The target is a YdhG-like domain-containing protein from Bacteroidota. The site is a mostly helical surface with an adjoining loop, and the binder is a 122-residue nanobody, numbered sequentially along its chain rather than by an antibody scheme.

Target sequence: MEALENYYLNKTEPNQSCLLALRSIILNQDKDINETQKWGMPCFCYKKKIFCYLWTNKKTNEPYILMVEGKLLDFPELEEGDRKKMKVLKVNPNQDLPIKTIETILQKALEFYRI

Starting nanobody: QVQLVESGGGMVQPGGSLRLSCAASGFTFGIYAMSWVRRAPGKGPEWVSTIDPIGSLIYYADSVKGRFTISRDNAKNTLYLQMNSLKPEDTALYYCARGAFRRRLGRGYDHWGQGTQVTVSS

Structure prediction before any mutation:
Amino acid sequence: MEALENYYLNKTEPNQSCLLALRSIILNQDKDINETQKWGMPCFCYKKKIFCYLWTNKKTNEPYILMVEGKLLDFPELEEGDRKKMKVLKVNPNQDLPIKTIETILQKALEFYRI
Amino acid sequence: QVQLVESGGGMVQPGGSLRLSCAASGFTFGIYAMSWVRRAPGKGPEWVSTIDPIGSLIYYADSVKGRFTISRDNAKNTLYLQMNSLKPEDTALYYCARGAFRRRLGRGYDHWGQGTQVTVSS
């Protein structure tokens, strides 16, 4: 709790508010999603399986969601990351969030965890 | 389109209590961190408290800890500030703001209400 609290608290705006909004969106997708941490950064699990990470770009500090089973997802908003299995959903913290698009991607990803 | 409307201010004696409300519309209230900011006569804005979108992370300025309680009702799109043990130093125009915790005011708040006046005097 304290490490995650410090993660969010130590971000500057607009990144802090964006991260908190994305956290809320992720947690609201299913009652079985819970937040934990890896290397001091937010990690979200569906029950016991890691579902996604909520991190920031090292250069820009802009938020992104890292989808663990990204290879199973085919959305134009997702980019391949350094790892072939995962995909990155970049989020522009200076604009209103595309909430429905984010939720659609998250819900599609969750289908693979529910079965 | 984003609208924030504060209410619940008034005049009260030292030691009294007030509950401020902020009605939000024109955006998805439940995913934004919300803050209370106050402006005392002749002074610049001062951050008071911030609550995250789901109410799990809550922060207060040292000057109000233990006396003020921030809360939200996402079903009613409303932010609250319960103010107890009020002091003359709490006299200010209180604003509801969309945005997260800041030790100093800056570019962290993108929308503000009109404010509600709180006056604490003998």

All structures and binding changes here are computational predictions, not experimental observations.

At the start, Ile31 in the nanobody's CDR1 rests against target Ile25 and Ile99. In CDR2, Asp52 forms a salt bridge with target Arg23, and Ser56 hydrogen bonds to the same arginine. CDR3 lies along target Glu13, Gln16 and Ser17. Each trial mutates the baseline, meaning the best design so far, and is compared with it.

## Trial 1: G30F+R102G+R104S

Predicted binding after G30F+R102G+R104S is greatly improved, and this becomes the baseline. In CDR1, Gly30 offers only a backbone hydrogen bond to target Ser24. Phe30 keeps that bond and lays its ring across Ser24, Ile25 and Asn28 of the target helix. In CDR3, position 102 only grazes the target before and after, while Ser104 makes hydrogen bonds to target Ser17 that Arg104 does not.

The nanobody also shifts, giving up some contacts but bringing Ile54 against target Arg23 and Leu27, and Phe101 against target Leu97. Covering the helix with a ring is a plausible source of the gain, though the three mutations cannot be separated.

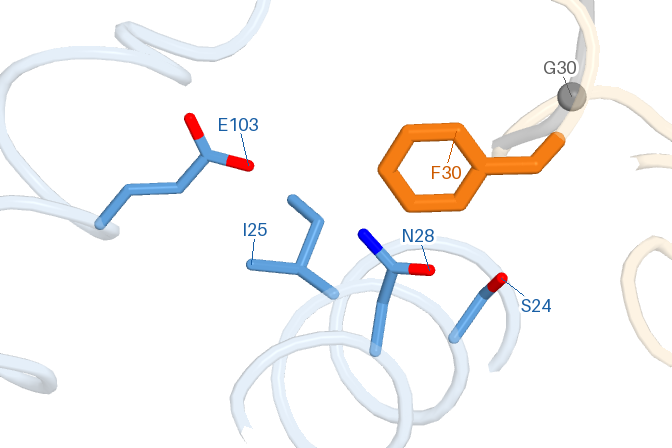
G30F beside target Ser24, Ile25, Asn28 and Glu103, with the old side chain gray, the new one orange and target residues blue. In every panel, a dashed line is a polar contact in that particular model; some don't hold up in repeat predictions, and the text doesn't count them.

## Trial 2: F30R+P53Q

For F30R+P53Q, the computed verdict is strongly detrimental, so the baseline stands. Arg30 keeps the backbone bond and reaches target Glu103 for a salt bridge, but loses the ring's packing against target Ser24 and Ile25. In CDR2, Gln53 touches target Leu20 as proline does, and adds target Ser24. A surface salt bridge may be poor payment for nonpolar contact, and removing the proline may also loosen CDR2.

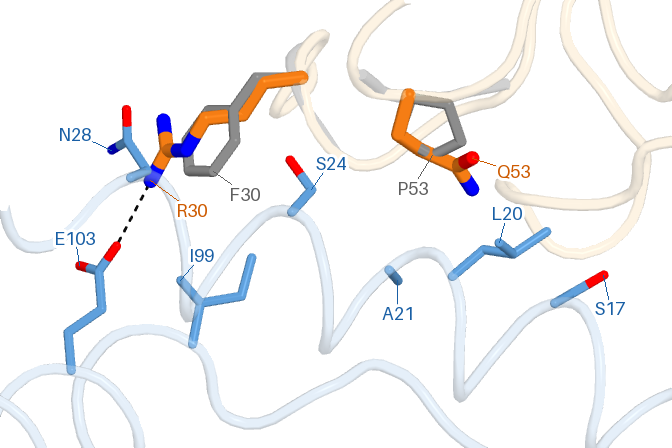
F30R+P53Q with target residues including Leu20, Ser24, Asn28 and Glu103.

## Trial 3: G102S

G102S is flagged as possibly neutral for predicted affinity and is not kept. Gly102 in CDR3 skims target Glu13, Pro14 and Ser17, and serine brushes only the proline. Binder Ile54 loses its contact with target Leu27 at no evident cost. Position 102 seems peripheral enough to accept either small residue.

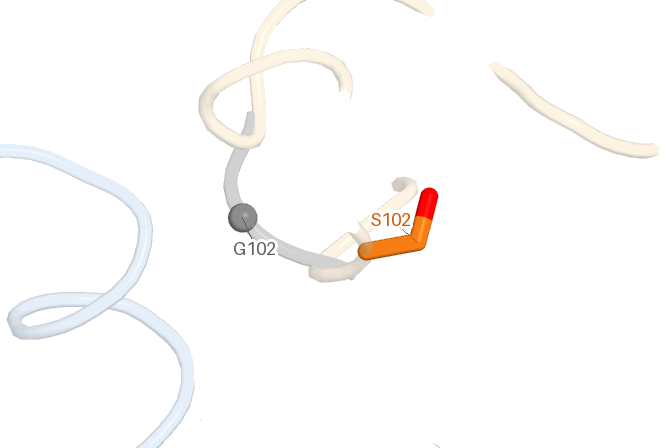
G102S, with the old binder laid onto the new pose and no target residue near enough to draw.

## Trial 4: F30T+S56W+L105Y

Modelled binding after F30T+S56W+L105Y is greatly reduced, and the baseline is unchanged. The variant cannot be placed reliably on the target, so we know only what is replaced: the Phe30 ring, the Ser56 hydroxyl that bonds to target Arg23, and the CDR3 leucine lying against target Gln16. Losing the ring or crowding the arginine with tryptophan could each hurt, but there are no new contacts to confirm either.

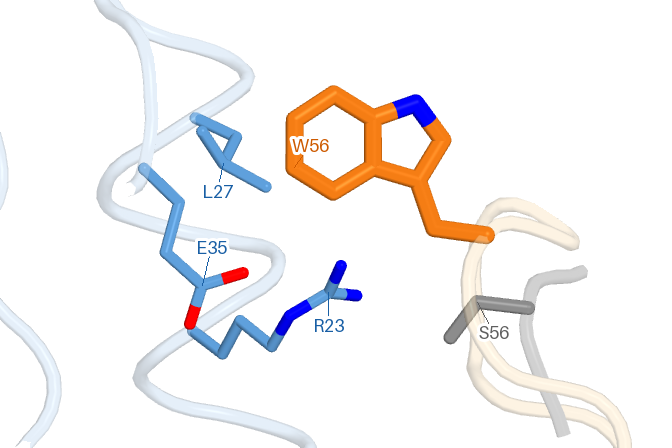
S56W with target Arg23, Leu27 and Glu35.

## Trial 5: D52E

The D52E variant is predicted to be detrimental and is set aside. Glu52 carries the same charge as aspartate, yet it lies against target Leu20 and no longer forms the salt bridge with target Arg23. Nearby, binder Ile54 comes off target Leu27. As a single mutation, this is informative: one extra methylene apparently puts the carboxylate out of register with the arginine, so reach matters as well as charge.

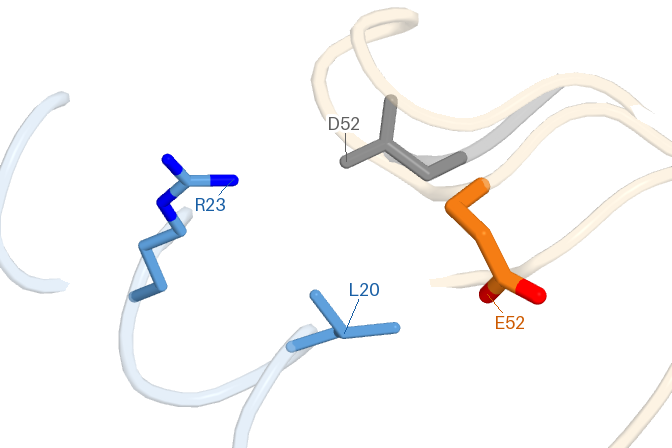
D52E with target Leu20 and Arg23.

## Trial 6: F30K+L57I

F30K+L57I is flagged for a large predicted loss of affinity, and the baseline holds. Lys30 retains only the backbone bond to target Ser24. In CDR2, Leu57 touches target Glu5 and Leu20, whereas Ile57 touches target Glu5, Tyr8 and Arg23.

The pose shifts, and although CDR2 picks up contacts, CDR1 loses its grip: Thr28 leaves target Ile99, and Ile31 leaves target Ala21 and Ile25. That loss of hydrophobic packing probably explains the result, though either mutation could drive the shift.

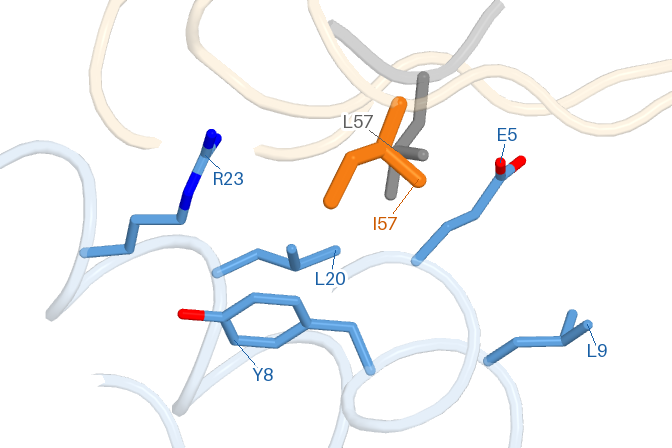
L57I with target Glu5, Tyr8, Leu9, Leu20 and Arg23.

## Trial 7: F30R+I31V+S56W

Binding after F30R+I31V+S56W is expected to be much weaker, so none of these is carried forward. No dependable pose emerges, which leaves the cause uncertain. In the baseline, Phe30 and Ile31 together cover target Ala21, Ile25 and Ile99, while Ser56 bonds to target Arg23. Putting a charge and a shorter side chain in CDR1 and a bulky ring in CDR2 may disturb both regions at once.

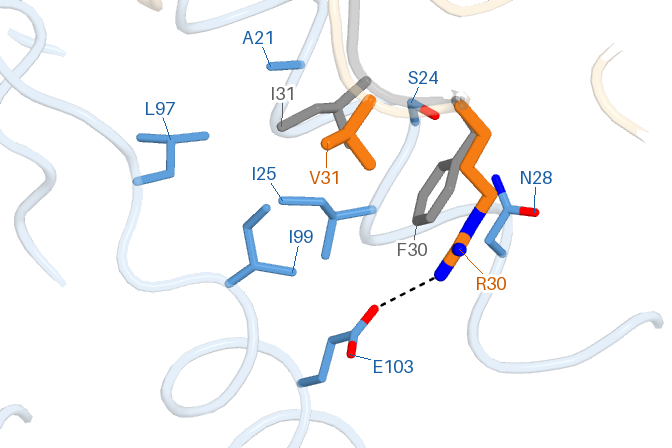
F30R+I31V with target residues including Ala21, Ser24, Ile25, Asn28 and Ile99.

## Trial 8: I54V+L105H

For I54V+L105H, the computed verdict is beneficial, and both mutations enter the baseline. Ile54 in CDR2 touches target Arg23, Ser24 and Leu27, while the smaller valine keeps only the serine. In CDR3, Leu105 rests on target Gln16, but His105 finds no stable partner. Contacts are lost at both positions, so they do not explain the gain, and neither mutation can take the credit alone.

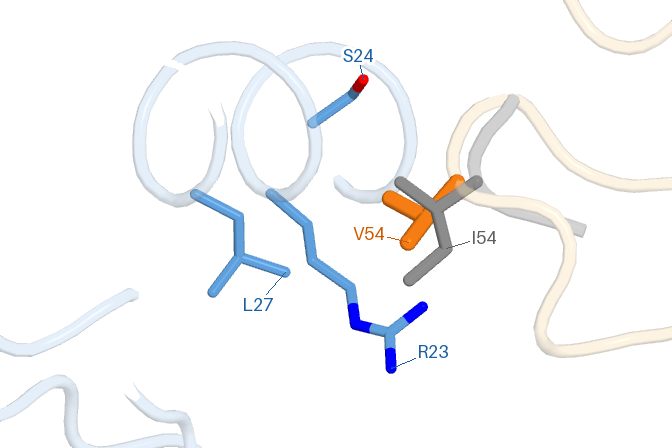
I54V with target Arg23, Ser24 and Leu27.

## Trial 9: Y59V+F101W

Y59V+F101W registers as making little difference to predicted affinity, and the baseline stays. Val59 in CDR2 gives up the tyrosine's contact with target Leu9. In CDR3, Trp101 keeps the phenylalanine's contacts with target Ser17 and Leu97 and extends to target Cys18 and Ala21. Binder Asp52 and Leu57 also gain some packing. The gains may offset the loss, or neither position may matter much.

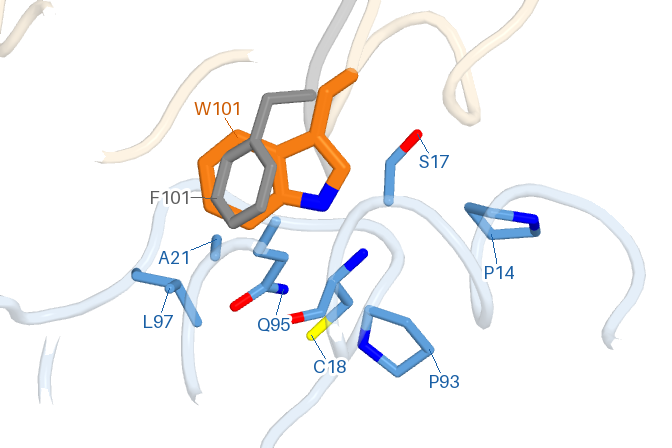
F101W with target residues including Ser17, Cys18, Ala21 and Leu97.

## Trial 10: T28A+F101H+R103N

Predicted binding after T28A+F101H+R103N is essentially unchanged, and the variant is not adopted. Ala28 in CDR1 hardly reaches target Ile99, which threonine rests against. His101 keeps target Ser17 but loses target Leu97, while Asn103 meets target Asp96, where Arg103 has no lasting contact in this baseline. These look like minor trades at the rim of the interface.

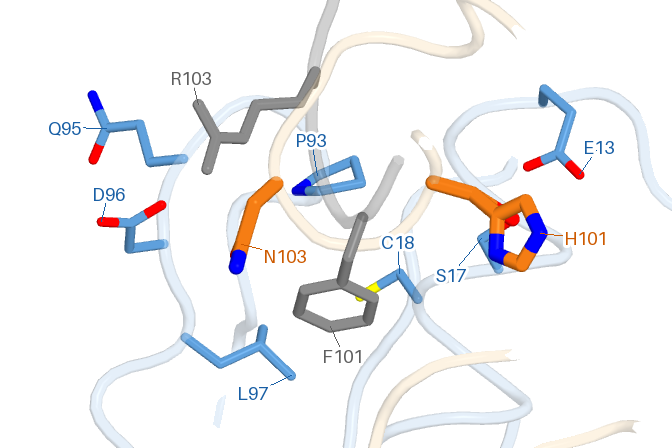
F101H+R103N with target residues including Ser17, Asp96 and Leu97.

## Trial 11: Y59L+S104I

The Y59L+S104I variant is computed to be detrimental and is dropped. Leu59 loses the tyrosine's contact with target Leu9, and binder Leu57 moves onto that leucine from target Glu5. Ser104 has no persistent contact in this baseline, whereas Ile104 makes backbone hydrogen bonds to target Glu13 and Ser17 and touches target Leu20.

The contacts do not readily account for the decline. Trial 9 also removes Tyr59 without a net penalty, so either that loss is compensated there, or one of the new residues here carries a cost of its own.

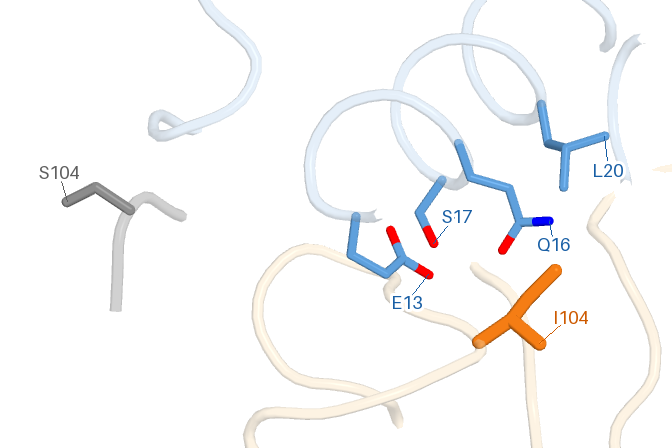
S104I with target Glu13, Gln16, Ser17 and Leu20, the old binder laid onto the new pose.

## Trial 12: R103Y

R103Y is flagged as possibly having no effect on modelled affinity, so Arg103 remains. The arginine holds no steady partner here, and tyrosine only brushes target Glu13 and Gln16. Exchanging a charge for an aromatic ring with so little consequence suggests that this CDR3 side chain mostly faces solvent.

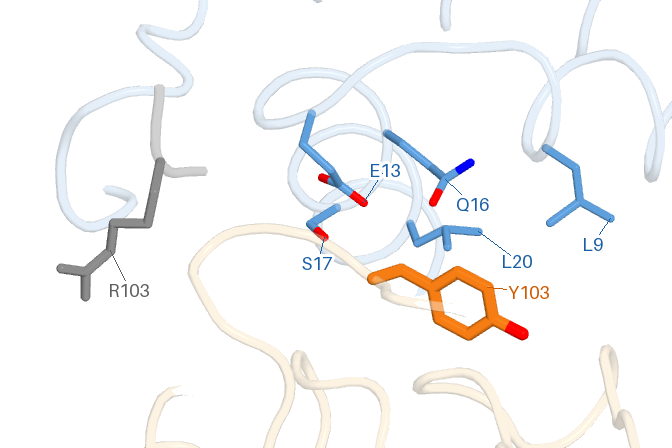
R103Y with target residues including Glu13 and Gln16, the old binder laid onto the new pose.

## Trial 13: F101E+S104K

Computed binding after F101E+S104K is about the same, and the baseline is retained. Glu101 gives up the ring's packing against target Ser17 and Leu97 and sits near target Glu13, a like charge. Lys104, like the serine it replaces, makes no stable contact. One might expect a penalty, but together with trials 9 and 10, this suggests that little depends on the side chain at 101.

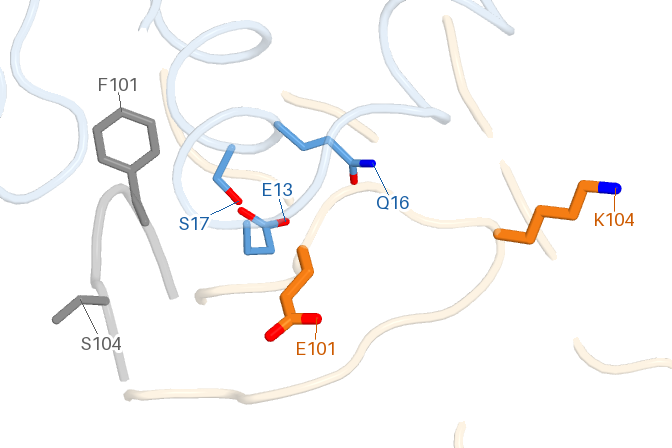
F101E+S104K with target Glu13, Gln16 and Ser17, the old binder laid onto the new pose.

## Trial 14: L57F

For L57F, the predicted verdict is beneficial, and it joins the baseline. Leu57 in CDR2 touches only target Glu5 at this point. Phe57 keeps that contact and also reaches target Met1, Tyr8, Leu20 and Arg23. Here the gain belongs to one mutation. The broad, flat ring probably fills a hollow lined by nonpolar side chains and the aliphatic stems of charged ones, which leucine only partly occupies.

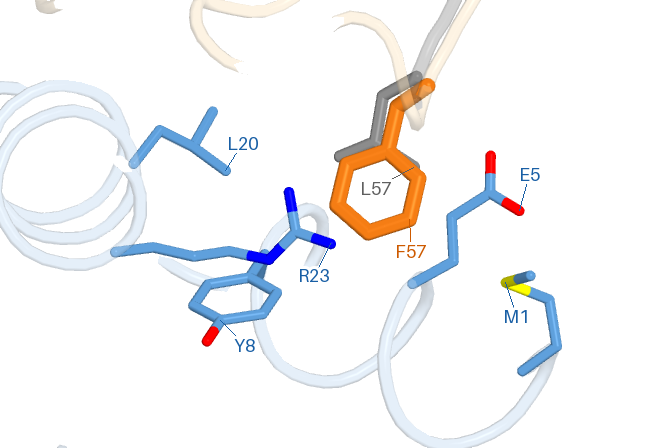
L57F with target Met1, Glu5, Tyr8, Leu20 and Arg23.

## Trial 15: V54I+F57L+H105G

V54I+F57L+H105G is flagged for a predicted loss of affinity and is not kept. Leu57 falls back to touching target Glu5 alone, and binder Tyr59 loses its hydrogen bond and packing with that glutamate. His105, which in this baseline hydrogen bonds to target Asn94, gives way to a glycine that merely skims target Glu13 and Pro14. Ile54 adds target Arg23 to the valine's contacts. The result agrees with trial 14 on the value of Phe57, although the other two mutations may contribute.

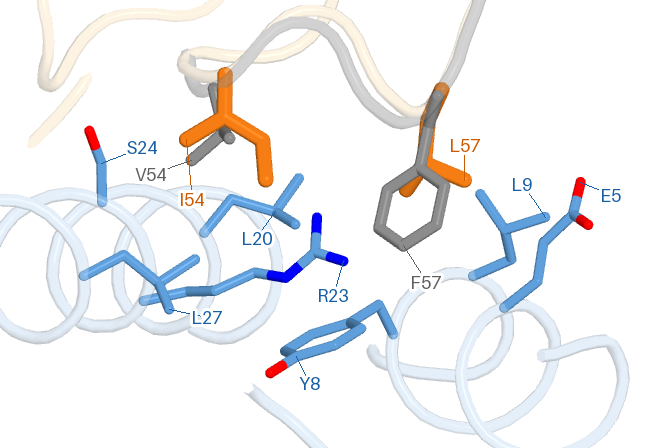
F57L+V54I with target residues including Glu5, Tyr8, Leu20, Arg23 and Leu27.

## Trial 16: F30W+S56K+F57Y

Predicted binding after F30W+S56K+F57Y is greatly reduced, and the baseline stands. Trp30 covers the same residues as phenylalanine but loses the backbone bond to target Ser24. Lys56 touches target Met1 and gains a salt bridge with target Glu35, yet replaces the hydrogen bond to target Arg23 with a positive charge beside it. Tyr57 keeps only target Glu5 and Tyr8, and binder Val54 slips off target Leu27. Charge repulsion and the poorer fit of two enlarged rings are all plausible causes.

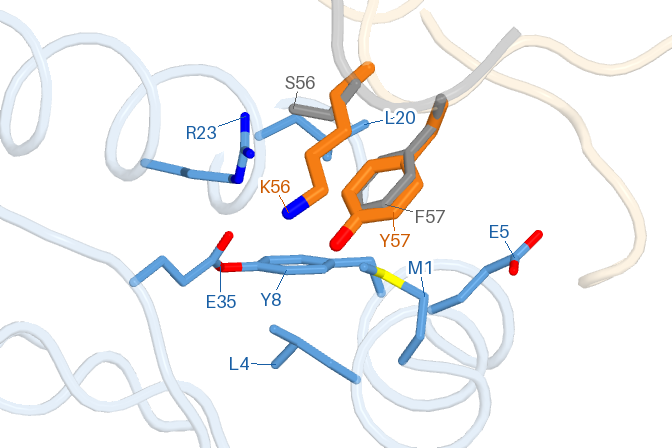
F57Y+S56K with target residues including Met1, Glu5, Tyr8, Arg23 and Glu35.

## The best design and what the target wants

The best design is the one from trial 14. It carries G30F+I54V+L57F+R102G+R104S+L105H and is predicted to bind far better than the start, with a confidently modelled interface.

Final nanobody: QVQLVESGGGMVQPGGSLRLSCAASGFTFFIYAMSWVRRAPGKGPEWVSTIDPVGSFIYYADSVKGRFTISRDNAKNTLYLQMNSLKPEDTALYYCARGAFGRSHGRGYDHWGQGTQVTVSS

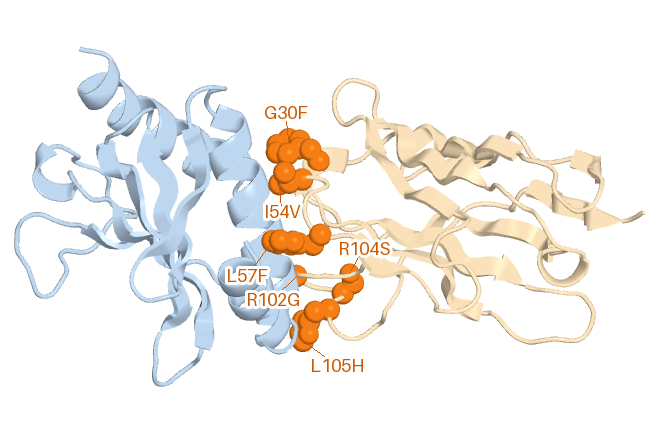
The whole final complex, with the target pale blue, the binder pale orange and side chains that differ from the start as orange spheres.

The predictions favor an interface carried by CDR1 and CDR2, with two phenylalanines flanking a polar grip on target Arg23. Phe57, against target Met1, Glu5, Tyr8, Leu20 and Arg23, is supported by a single mutation. Phe30, helped by Ile31, covers the surface around target Ile25. Every variant that replaces Phe30 fares far worse, though always with other mutations present.

For target Arg23, the predictions favor the short acid Asp52 and the small hydroxyl of Ser56. Val54 and His105 are favored as a pair, for unclear reasons. Positions 101 to 103 in CDR3 appear tolerant, even though the final model shows Phe101 against target Leu97 and Arg103 in a salt bridge with target Asp96.

The predictions argue against lengthening Asp52 and, less cleanly, against charged residues at 30, bulky or positive ones at 56, and assuming that a larger aromatic can stand in for either phenylalanine. New salt bridges at the edge of the site do not rescue modelled binding when the central contacts are disturbed.